# Nanobody variants against an SIS domain-containing protein

The target was an SIS domain-containing protein from Alphaproteobacteria.

Target sequence: MTSSFTTMLLTALALLDKSTPDCNILSNEADRLLPELHHWASQQPIAERIVFVGSGALTHIARESALKIMELTGGKTPVLWDSALGFRHGPKSFVTPQTHVISLISSDPYTACYDNDLANELCSQFPTITQTTIGPGPGADIRIKTDLPDHWNAVLYVLAAQVLSVHWSAALGLNVDDPFAGQGTLTRVVSGVKLYPPEDA

Starting nanobody, numbered sequentially along its chain: QWQLVESGGGLVQAGGSLRLSCTASGFTIDDAIMGWYRQTAGNEREWVAFIIGVDYIEYADSVKGRFTISRDNAKNTVYLQMNSLKPEDTAVYYCAARYRLSGKWSWGQGTPVTVSS

Computed backbone of the complex, before any changes:
Amino acid sequence: MTSSFTTMLLTALALLDKSTPDCNILSNEADRLLPELHHWASQQPIAERIVFVGSGALTHIARESALKIMELTGGKTPVLWDSALGFRHGPKSFVTPQTHVISLISSDPYTACYDNDLANELCSQFPTITQTTIGPGPGADIRIKTDLPDHWNAVLYVLAAQVLSVHWSAALGLNVDDPFAGQGTLTRVVSGVKLYPPEDA
Amino acid sequence: QWQLVESGGGLVQAGGSLRLSCTASGFTIDDAIMGWYRQTAGNEREWVAFIIGVDYIEYADSVKGRFTISRDNAKNTVYLQMNSLKPEDTAVYYCAARYRLSGKWSWGQGTPVTVSS
């Protein structure tokens, strides 16, 4: 169950920023990023296992991302989430040669150094895994192009997991209602998913 | 098949320089995150440097100011210029590539570098 506190905090931050264009920044970046995410997701075979890793606020986003995968694949893809520190001390034994590790890289330069160090360590230890880094740094595989801190960028990180979930659910032949329905402005950016009315031809 | 071939390793005196090369075949380095890693005996492999495109470069703190990574797209090659070498730089140096779209890694065979006192 997602914390009501987290949802209420994000809503309050959005209301407090109504006098500025911060919501437009997130909406514009989501629109730019969505086609890139669909292209990326279409190239990802269903992983045997998938792990989301993030630090600080991104730990909660890693958890939400993992829950989206579990929900939309009907639990058929084993998924884990962890903090960066927990992952270093905990179950790297979850990582197999066919695991997809998605590392959420912080907007804070100091935290980003540790996030990137973990990602680099993983490829040294598990040279056959699939890796994806997501974040605002220019080195990220999927780059978030805002100057906002992690808690504001949270929706953009989650968007990647949501897009991947839709693609994997369809590949599994599951009946997936639009996972963005009732989520406000993000619903418009998935109107091209085949679960909506088919393209006319 | 994707391949990475390193060259340029060898024995050098402390304070000296070496230039490592990594030539890719089977893919274009433009589409990958290219990097160098190194490994000393009995230790885990450690990250040294990354290059993405022509203008995004990162170095590990232990090599900043001494090592320079660069690329030549026409030769599909990445270089590591190693200056002011120290005995603790002695390692096997590996070239690595992650193709951004697939997320898959390719590794070279490694080229040994020995820095004598």

All structures and binding outcomes described here were predicted by computation, and none was measured.

## Step 1: Ile33Arg

Ile33, in the binder's CDR1, only grazed the target's Gly139 and Asp141. The Ile33Arg variant looked like a far better binder in the predictions and became the template for further mutations. Arg33 hydrogen-bonded to the Gly139 backbone, while binder Arg100 lost its bond to the backbone of target Ala140. A long hydrogen-bond donor probably suited this acidic loop better than a hydrocarbon did.

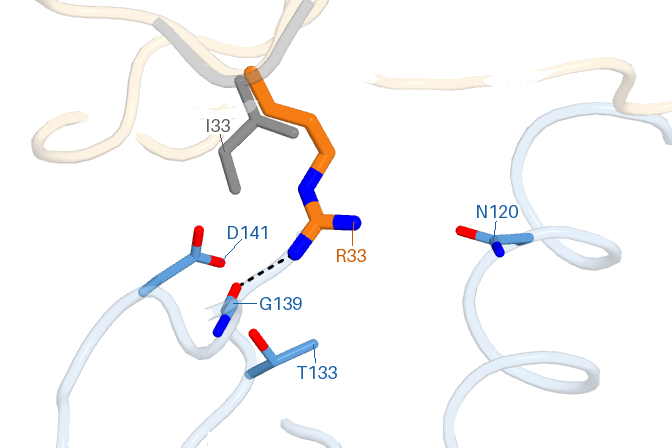
Ile33Arg, with the old side chain in gray, the new one in orange, and target Asn120, Thr133, Gly139 and Asp141 in blue. Here and below, any dashes link polar atoms that lie close in one sampled model; the text counts only contacts that most of the models share.

## Step 2: Tyr56Thr

Tyr56, in CDR2, rested against target Pro138 and Gly139. For the Tyr56Thr variant, the interface was predicted to bind about as well as before, and the template stayed. Threonine scarcely reached either residue, while binder Glu44 gained contact with target Ser124. The ring's packing may have been worth little, or the new contact may have compensated.

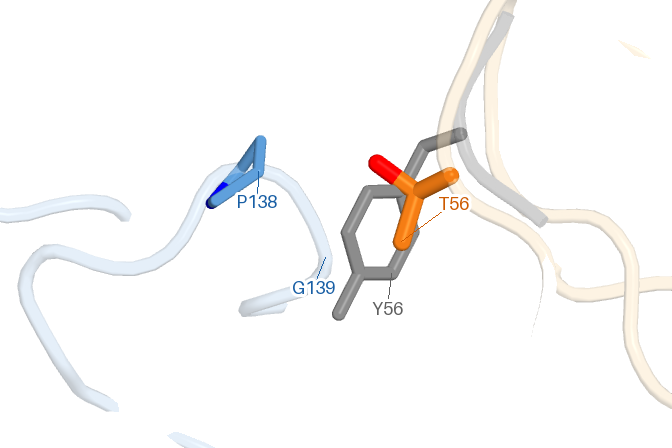
Tyr56Thr beside target Pro138 and Gly139.

## Step 3: Tyr56Gln, Glu58Leu and Trp105Phe

In CDR2, Tyr56 lay on target Pro138 and Gly139, and Glu58 had no consistent partner. Trp105, in CDR3, lay against target Cys123 and Gln131 and hydrogen-bonded to the latter. Per the model, the three mutations probably lowered affinity greatly, and they were dropped. The variant could not be placed reliably on the target. Phenylalanine lacks tryptophan's hydrogen-bond donor, but no single mutation could be blamed.

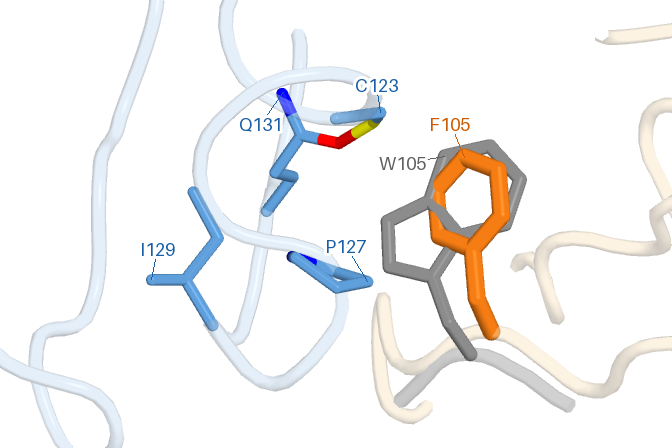
Trp105Phe among target Cys123, Pro127, Ile129 and Gln131.

## Step 4: Arg98Ser

Arg98, in CDR3, leaned on target Gln131 and formed a salt bridge with Asp141. The predicted effect of Arg98Ser on binding was strongly negative, so arginine stayed. No dependable binding geometry emerged. Serine is short and uncharged, so it probably gave up both the packing and the charge pairing.

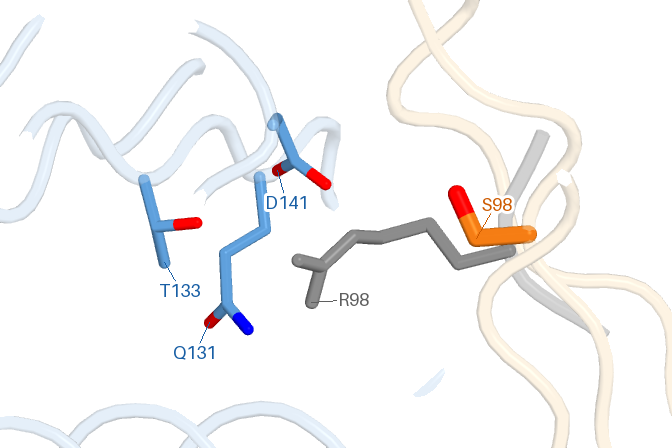
Arg98Ser near target Gln131, Thr133 and Asp141.

## Step 5: Arg33His

The template's Arg33 donated a hydrogen bond to the backbone of target Gly139. As modelled, the Arg33His variant looked like a worse binder and was set aside. Histidine bonded to target Asp141 instead. A polar contact alone was apparently not enough to replace arginine's reach or positive charge.

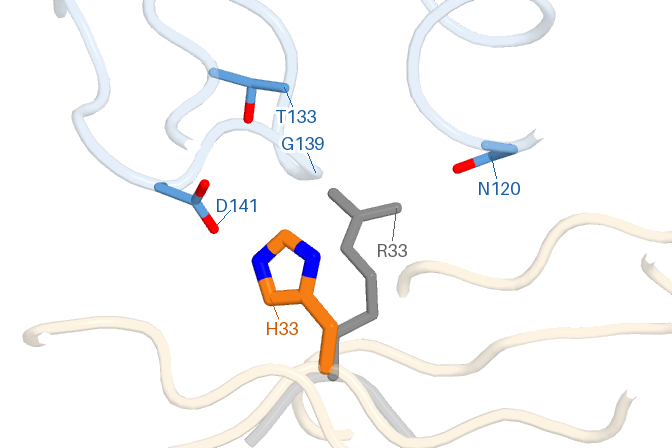
Arg33His with target Asn120, Thr133, Gly139 and Asp141.

## Step 6: Gly103Gln

Gly103, in CDR3, made a backbone-to-backbone hydrogen bond with Gln131 on a target strand. For the Gly103Gln variant, the interface was predicted to bind far worse, and glycine was kept.

The backbone bond survived, and glutamine touched target Gln131, Thr132 and Asp141. Binder Arg98 gained a bond to the Gln131 backbone, while binder Lys104 traded its bond with target Thr130 for one to the Thr128 backbone. These contacts did not readily explain the loss, although fitting a side chain here may have strained the loop.

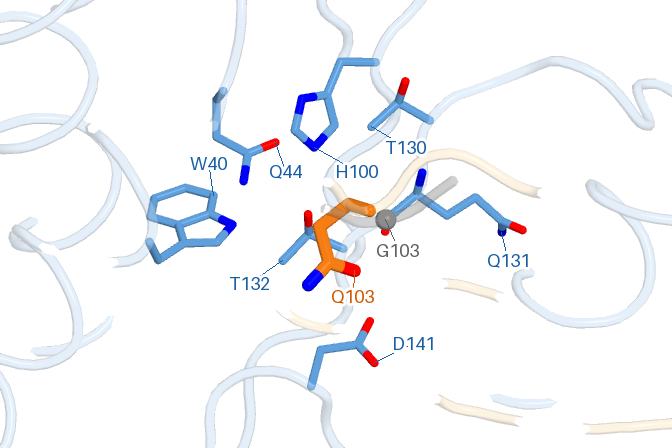
Gly103Gln amid target residues including Thr130, Gln131, Thr132 and Asp141.

## Step 7: Leu101Pro

Leu101, in CDR3, touched His39 on a target helix and bonded through its backbone to target Gln44. Per the model, Leu101Pro probably left affinity about the same, and it was not adopted. Proline kept the Gln44 bond without the His39 contact, and binder Glu58 gained a hydrogen bond to target Asn120. The backbone seemed to matter more here than the side chain.

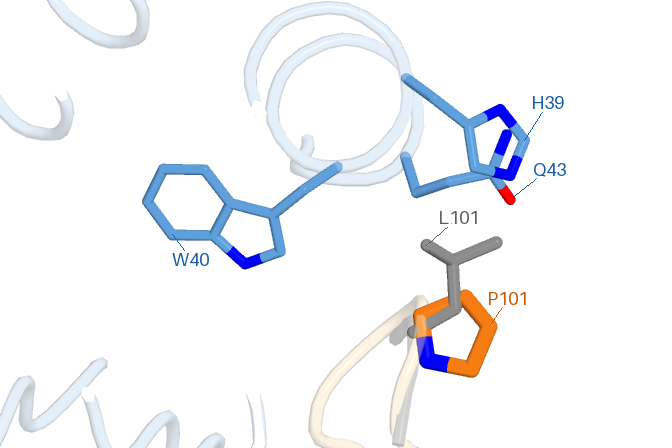
Leu101Pro beside target His39, Trp40 and Gln43.

## Step 8: Tyr56Asn, Arg98His and Trp105Lys

Binder Tyr56 contacted target Pro138 and Gly139, Arg98 engaged target Gln131 and Asp141, and Trp105 met target Cys123 and Gln131. The computed effect of the three mutations on binding was strongly negative, leaving the template unchanged. The model found no convincing placement. Replacing Arg98 could have sufficed, given step 4, though the individual effects were not separated.

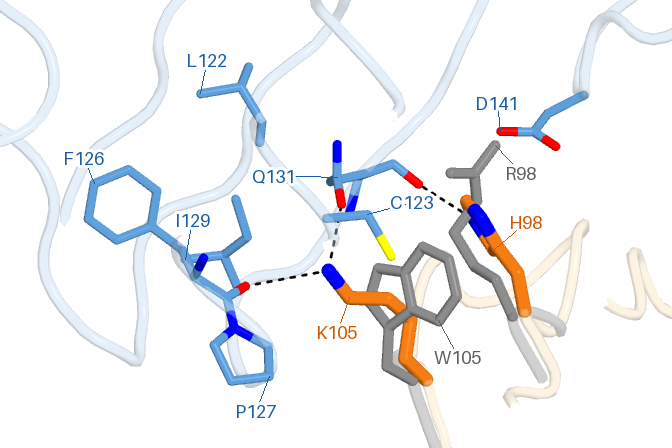
Trp105Lys and Arg98His with target residues including Cys123, Pro127, Gln131 and Asp141.

## Step 9: Val54Glu

Val54, in CDR2, made no lasting contact with the target. The Val54Glu variant looked like neither a better nor a worse binder in the predictions, so valine remained. Glutamate found no partner either, and the position probably lay too far from the target for its charge to matter.

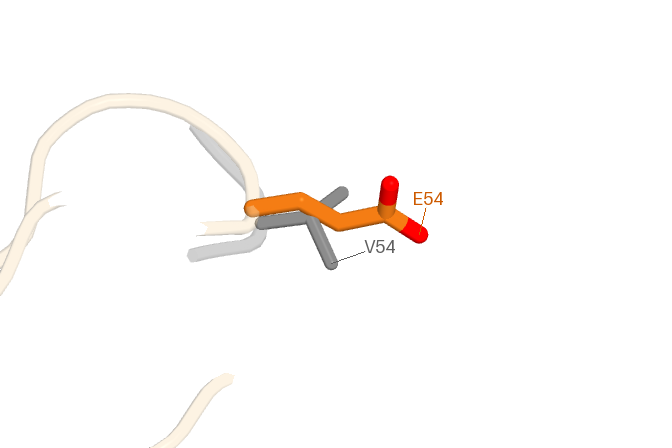
Val54Glu, with no target residue near enough to draw.

## Step 10: Trp105Pro

Binder Trp105 packed against target Cys123 and Gln131, with a hydrogen bond to the glutamine. For the Trp105Pro variant, the interface was expected to bind far worse, and tryptophan stayed. Proline touched only target Thr128, and binder Lys104 lost its bond to target Thr130. Losing the broad indole ring was a likely cause, although proline may also have distorted the backbone.

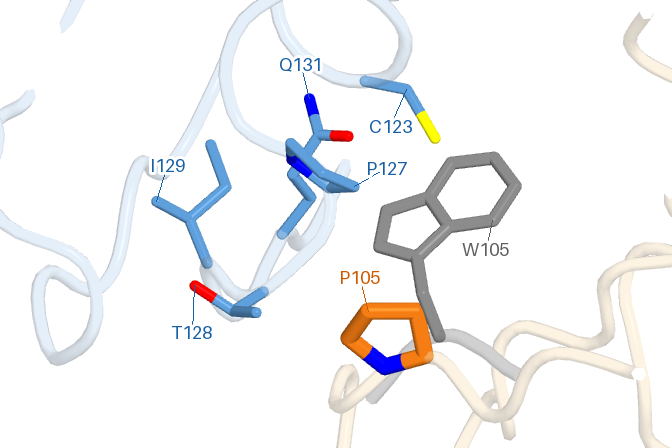
Trp105Pro among target Cys123, Pro127, Thr128, Ile129 and Gln131.

## Step 11: Phe50Tyr, Arg98Tyr and Arg100Asn

Phe50, in CDR2, brushed target Asn120. In CDR3, Arg98 touched target Gln131 and paired with Asp141, while Arg100 lay against that aspartate and bonded to its backbone. Per the model, these mutations probably lowered affinity sharply, and none was kept. The variant's placement was uncertain. Removing both positive charges near Asp141 was a plausible cause, with Phe50Tyr's contribution unknown.

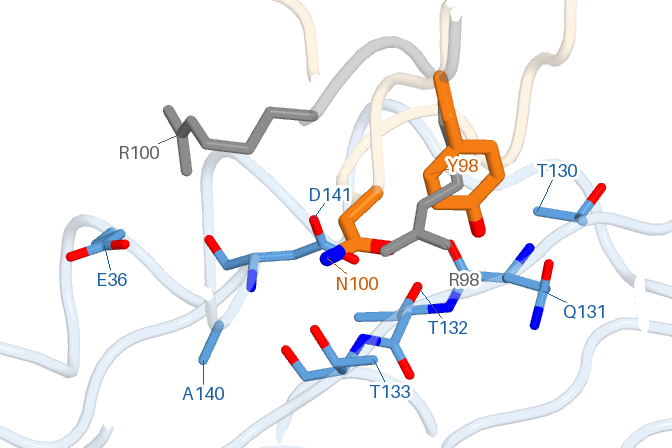
Arg98Tyr and Arg100Asn laid onto the template's pose, near target Glu36, Gln131 and Asp141.

## Step 12: Ile52Asn

Ile52, in CDR2, sat against target Gly139. The predicted effect of Ile52Asn on binding was positive, and this variant became the template. Asn52 hydrogen-bonded to the backbone of target Pro138, while binder Arg33 lost its bond to Gly139. As in step 1, the loop's exposed backbone seemed to prefer a polar partner to isoleucine.

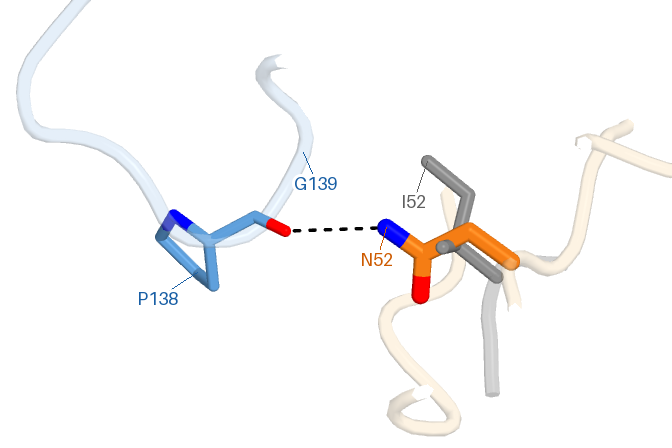
Ile52Asn beside target Pro138 and Gly139.

## Step 13: Ser102Gly

Ser102, in CDR3, made only glancing contact with target Gln43, Gln44 and Thr130. As modelled, the Ser102Gly variant looked about equal to the template and was not carried forward.

The glycine backbone bonded to Gln44. Binder Arg33 regained its bond to target Gly139 and formed a salt bridge with Asp141, and binder Arg98 bonded to the target's Gln131 backbone. However, binder Arg100 lost a salt bridge to target Glu36 and its contacts with Asp141. The gains and losses may have cancelled.

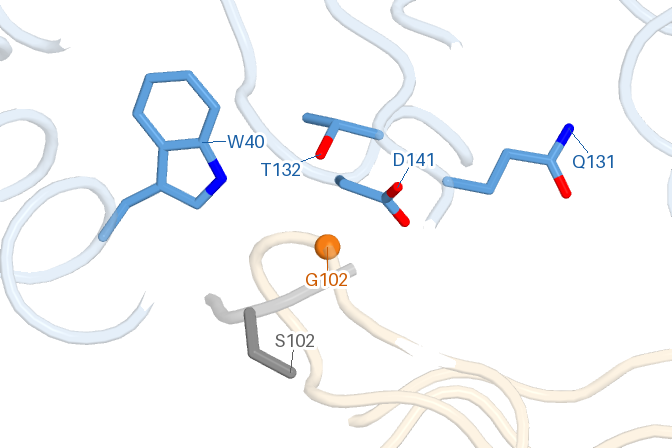
Ser102Gly, with the old binder laid onto the new pose, near target Trp40, Gln131, Thr132 and Asp141.

## Step 14: Tyr56Arg, Ser102Tyr and Trp105Leu

Binder Tyr56 covered target Pro138 and Gly139, Ser102 skimmed target Gln43, Gln44 and Thr130, and Trp105 engaged target Cys123 and Gln131. For the triple variant, the interface was predicted to bind far worse, and the template stood. No trustworthy complex was available to explain why. The loss resembled that of other variants lacking Trp105, though a bulky Tyr102 could also have contributed.

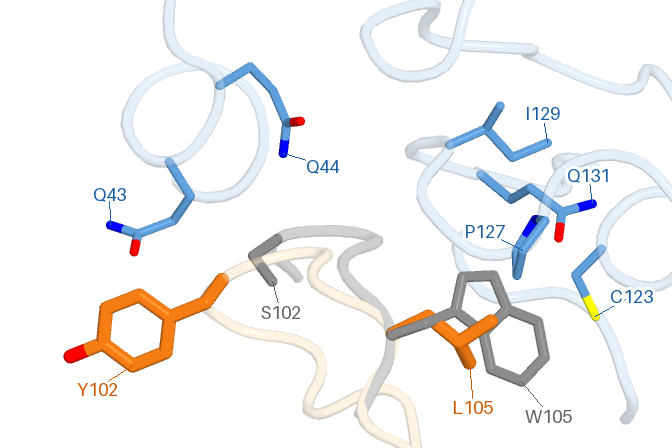
Trp105Leu and Ser102Tyr laid onto the template's pose, near target Gln43, Gln44, Cys123 and Gln131.

## Step 15: Phe50Leu, Tyr56His and Tyr99Asp

Binder Phe50 rested on target Asn120 and Tyr56 on target Pro138 and Gly139, while Tyr99, in CDR3, had no regular partner. Per the model, the three mutations probably boosted affinity, and all entered the template. Leu50 and His56 kept their predecessors' partners, and Asp99 found none. Binder Trp47 and Glu58 gained packing against target Glu121 and Asn116, respectively. Smaller side chains may have let the binder settle against that helix, but the credit belonged to the set.

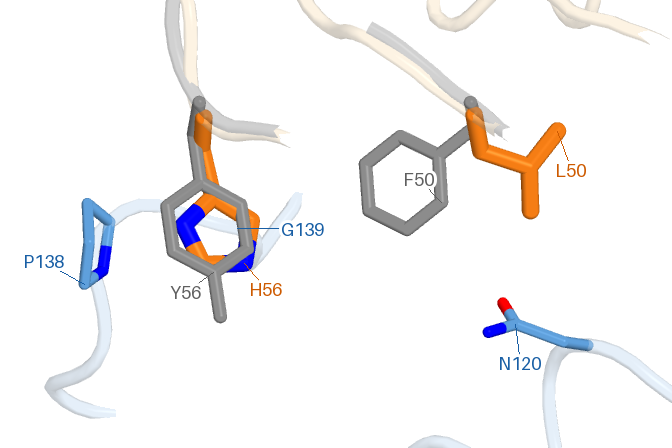
Tyr56His and Phe50Leu with target Asn120, Pro138 and Gly139.

## Step 16: Arg33Lys, Arg100Glu and Lys104Asp

Binder Arg33 now hydrogen-bonded to target Asn120, Arg100 engaged target Glu36 and Asp141, and Lys104 bonded to target Thr130. The computed effect of these mutations on binding was strongly negative, and they were discarded. The model settled on no reliable arrangement. Repulsion between Glu100 and the target's acids was plausible but was not tested alone.

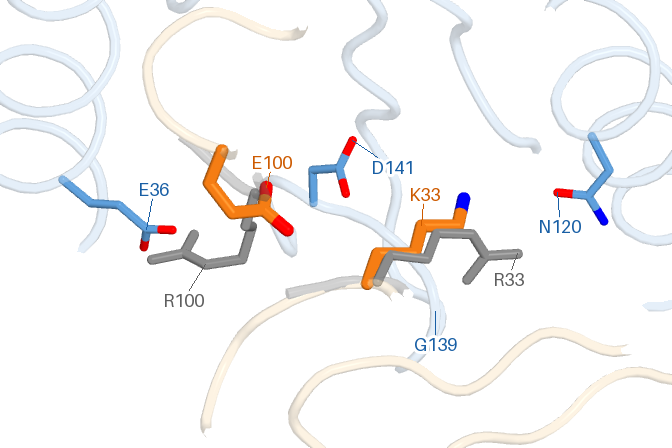
Arg100Glu and Arg33Lys laid onto the template's pose, near target Glu36, Asn120, Gly139 and Asp141.

## Ile33Arg, Phe50Leu, Ile52Asn, Tyr56His and Tyr99Asp together

The best design overall was the template from step 15. Its interface was modelled with confidence, and it was predicted to bind far better than the starting nanobody.

Final sequence: QWQLVESGGGLVQAGGSLRLSCTASGFTIDDARMGWYRQTAGNEREWVALINGVDHIEYADSVKGRFTISRDNAKNTVYLQMNSLKPEDTAVYYCAARDRLSGKWSWGQGTPVTVSS

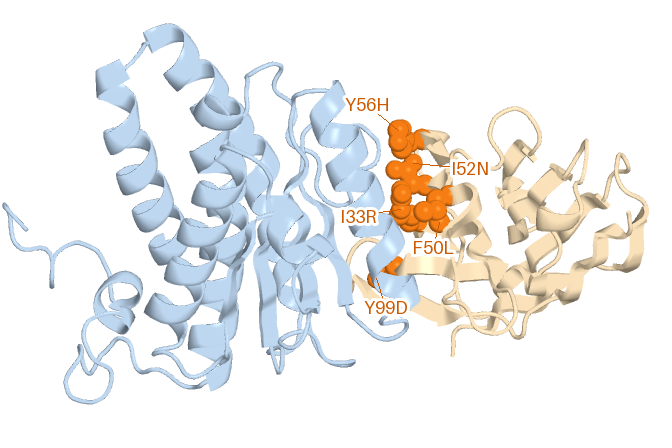
The final complex, with the target in pale blue, the binder in pale orange and the side chains that differ from the start as orange spheres.

## What the predictions favored

The predictions favored a CDR3 with Arg98 paired to target Asp141, glycine at 103 against the target's Gln131 strand, and the large ring of Trp105 beside target Cys123 and Gln131. Every variant altering one of these fared far worse, although only proline was tried alone at 105. Around them, framework Tyr37, Trp47 and Trp107 contacted the target between Asn120 and Pro127, but were never varied.

Near the target loop from Pro138 to Asp141, hydrogen-bond donors were preferred: arginine over isoleucine or histidine at binder position 33, and asparagine over isoleucine at 52. Leu50, His56 and Asp99 were favored as a group, while binder positions 54, 56, 101 and 102 each tolerated the one mutation tried there alone.

The predictions argued against shortening Arg98, adding bulk at 103 or giving up Trp105. On weaker evidence from combined mutations, they also disfavored removing the positive charge at binder position 100 or placing acids at 100 and 104.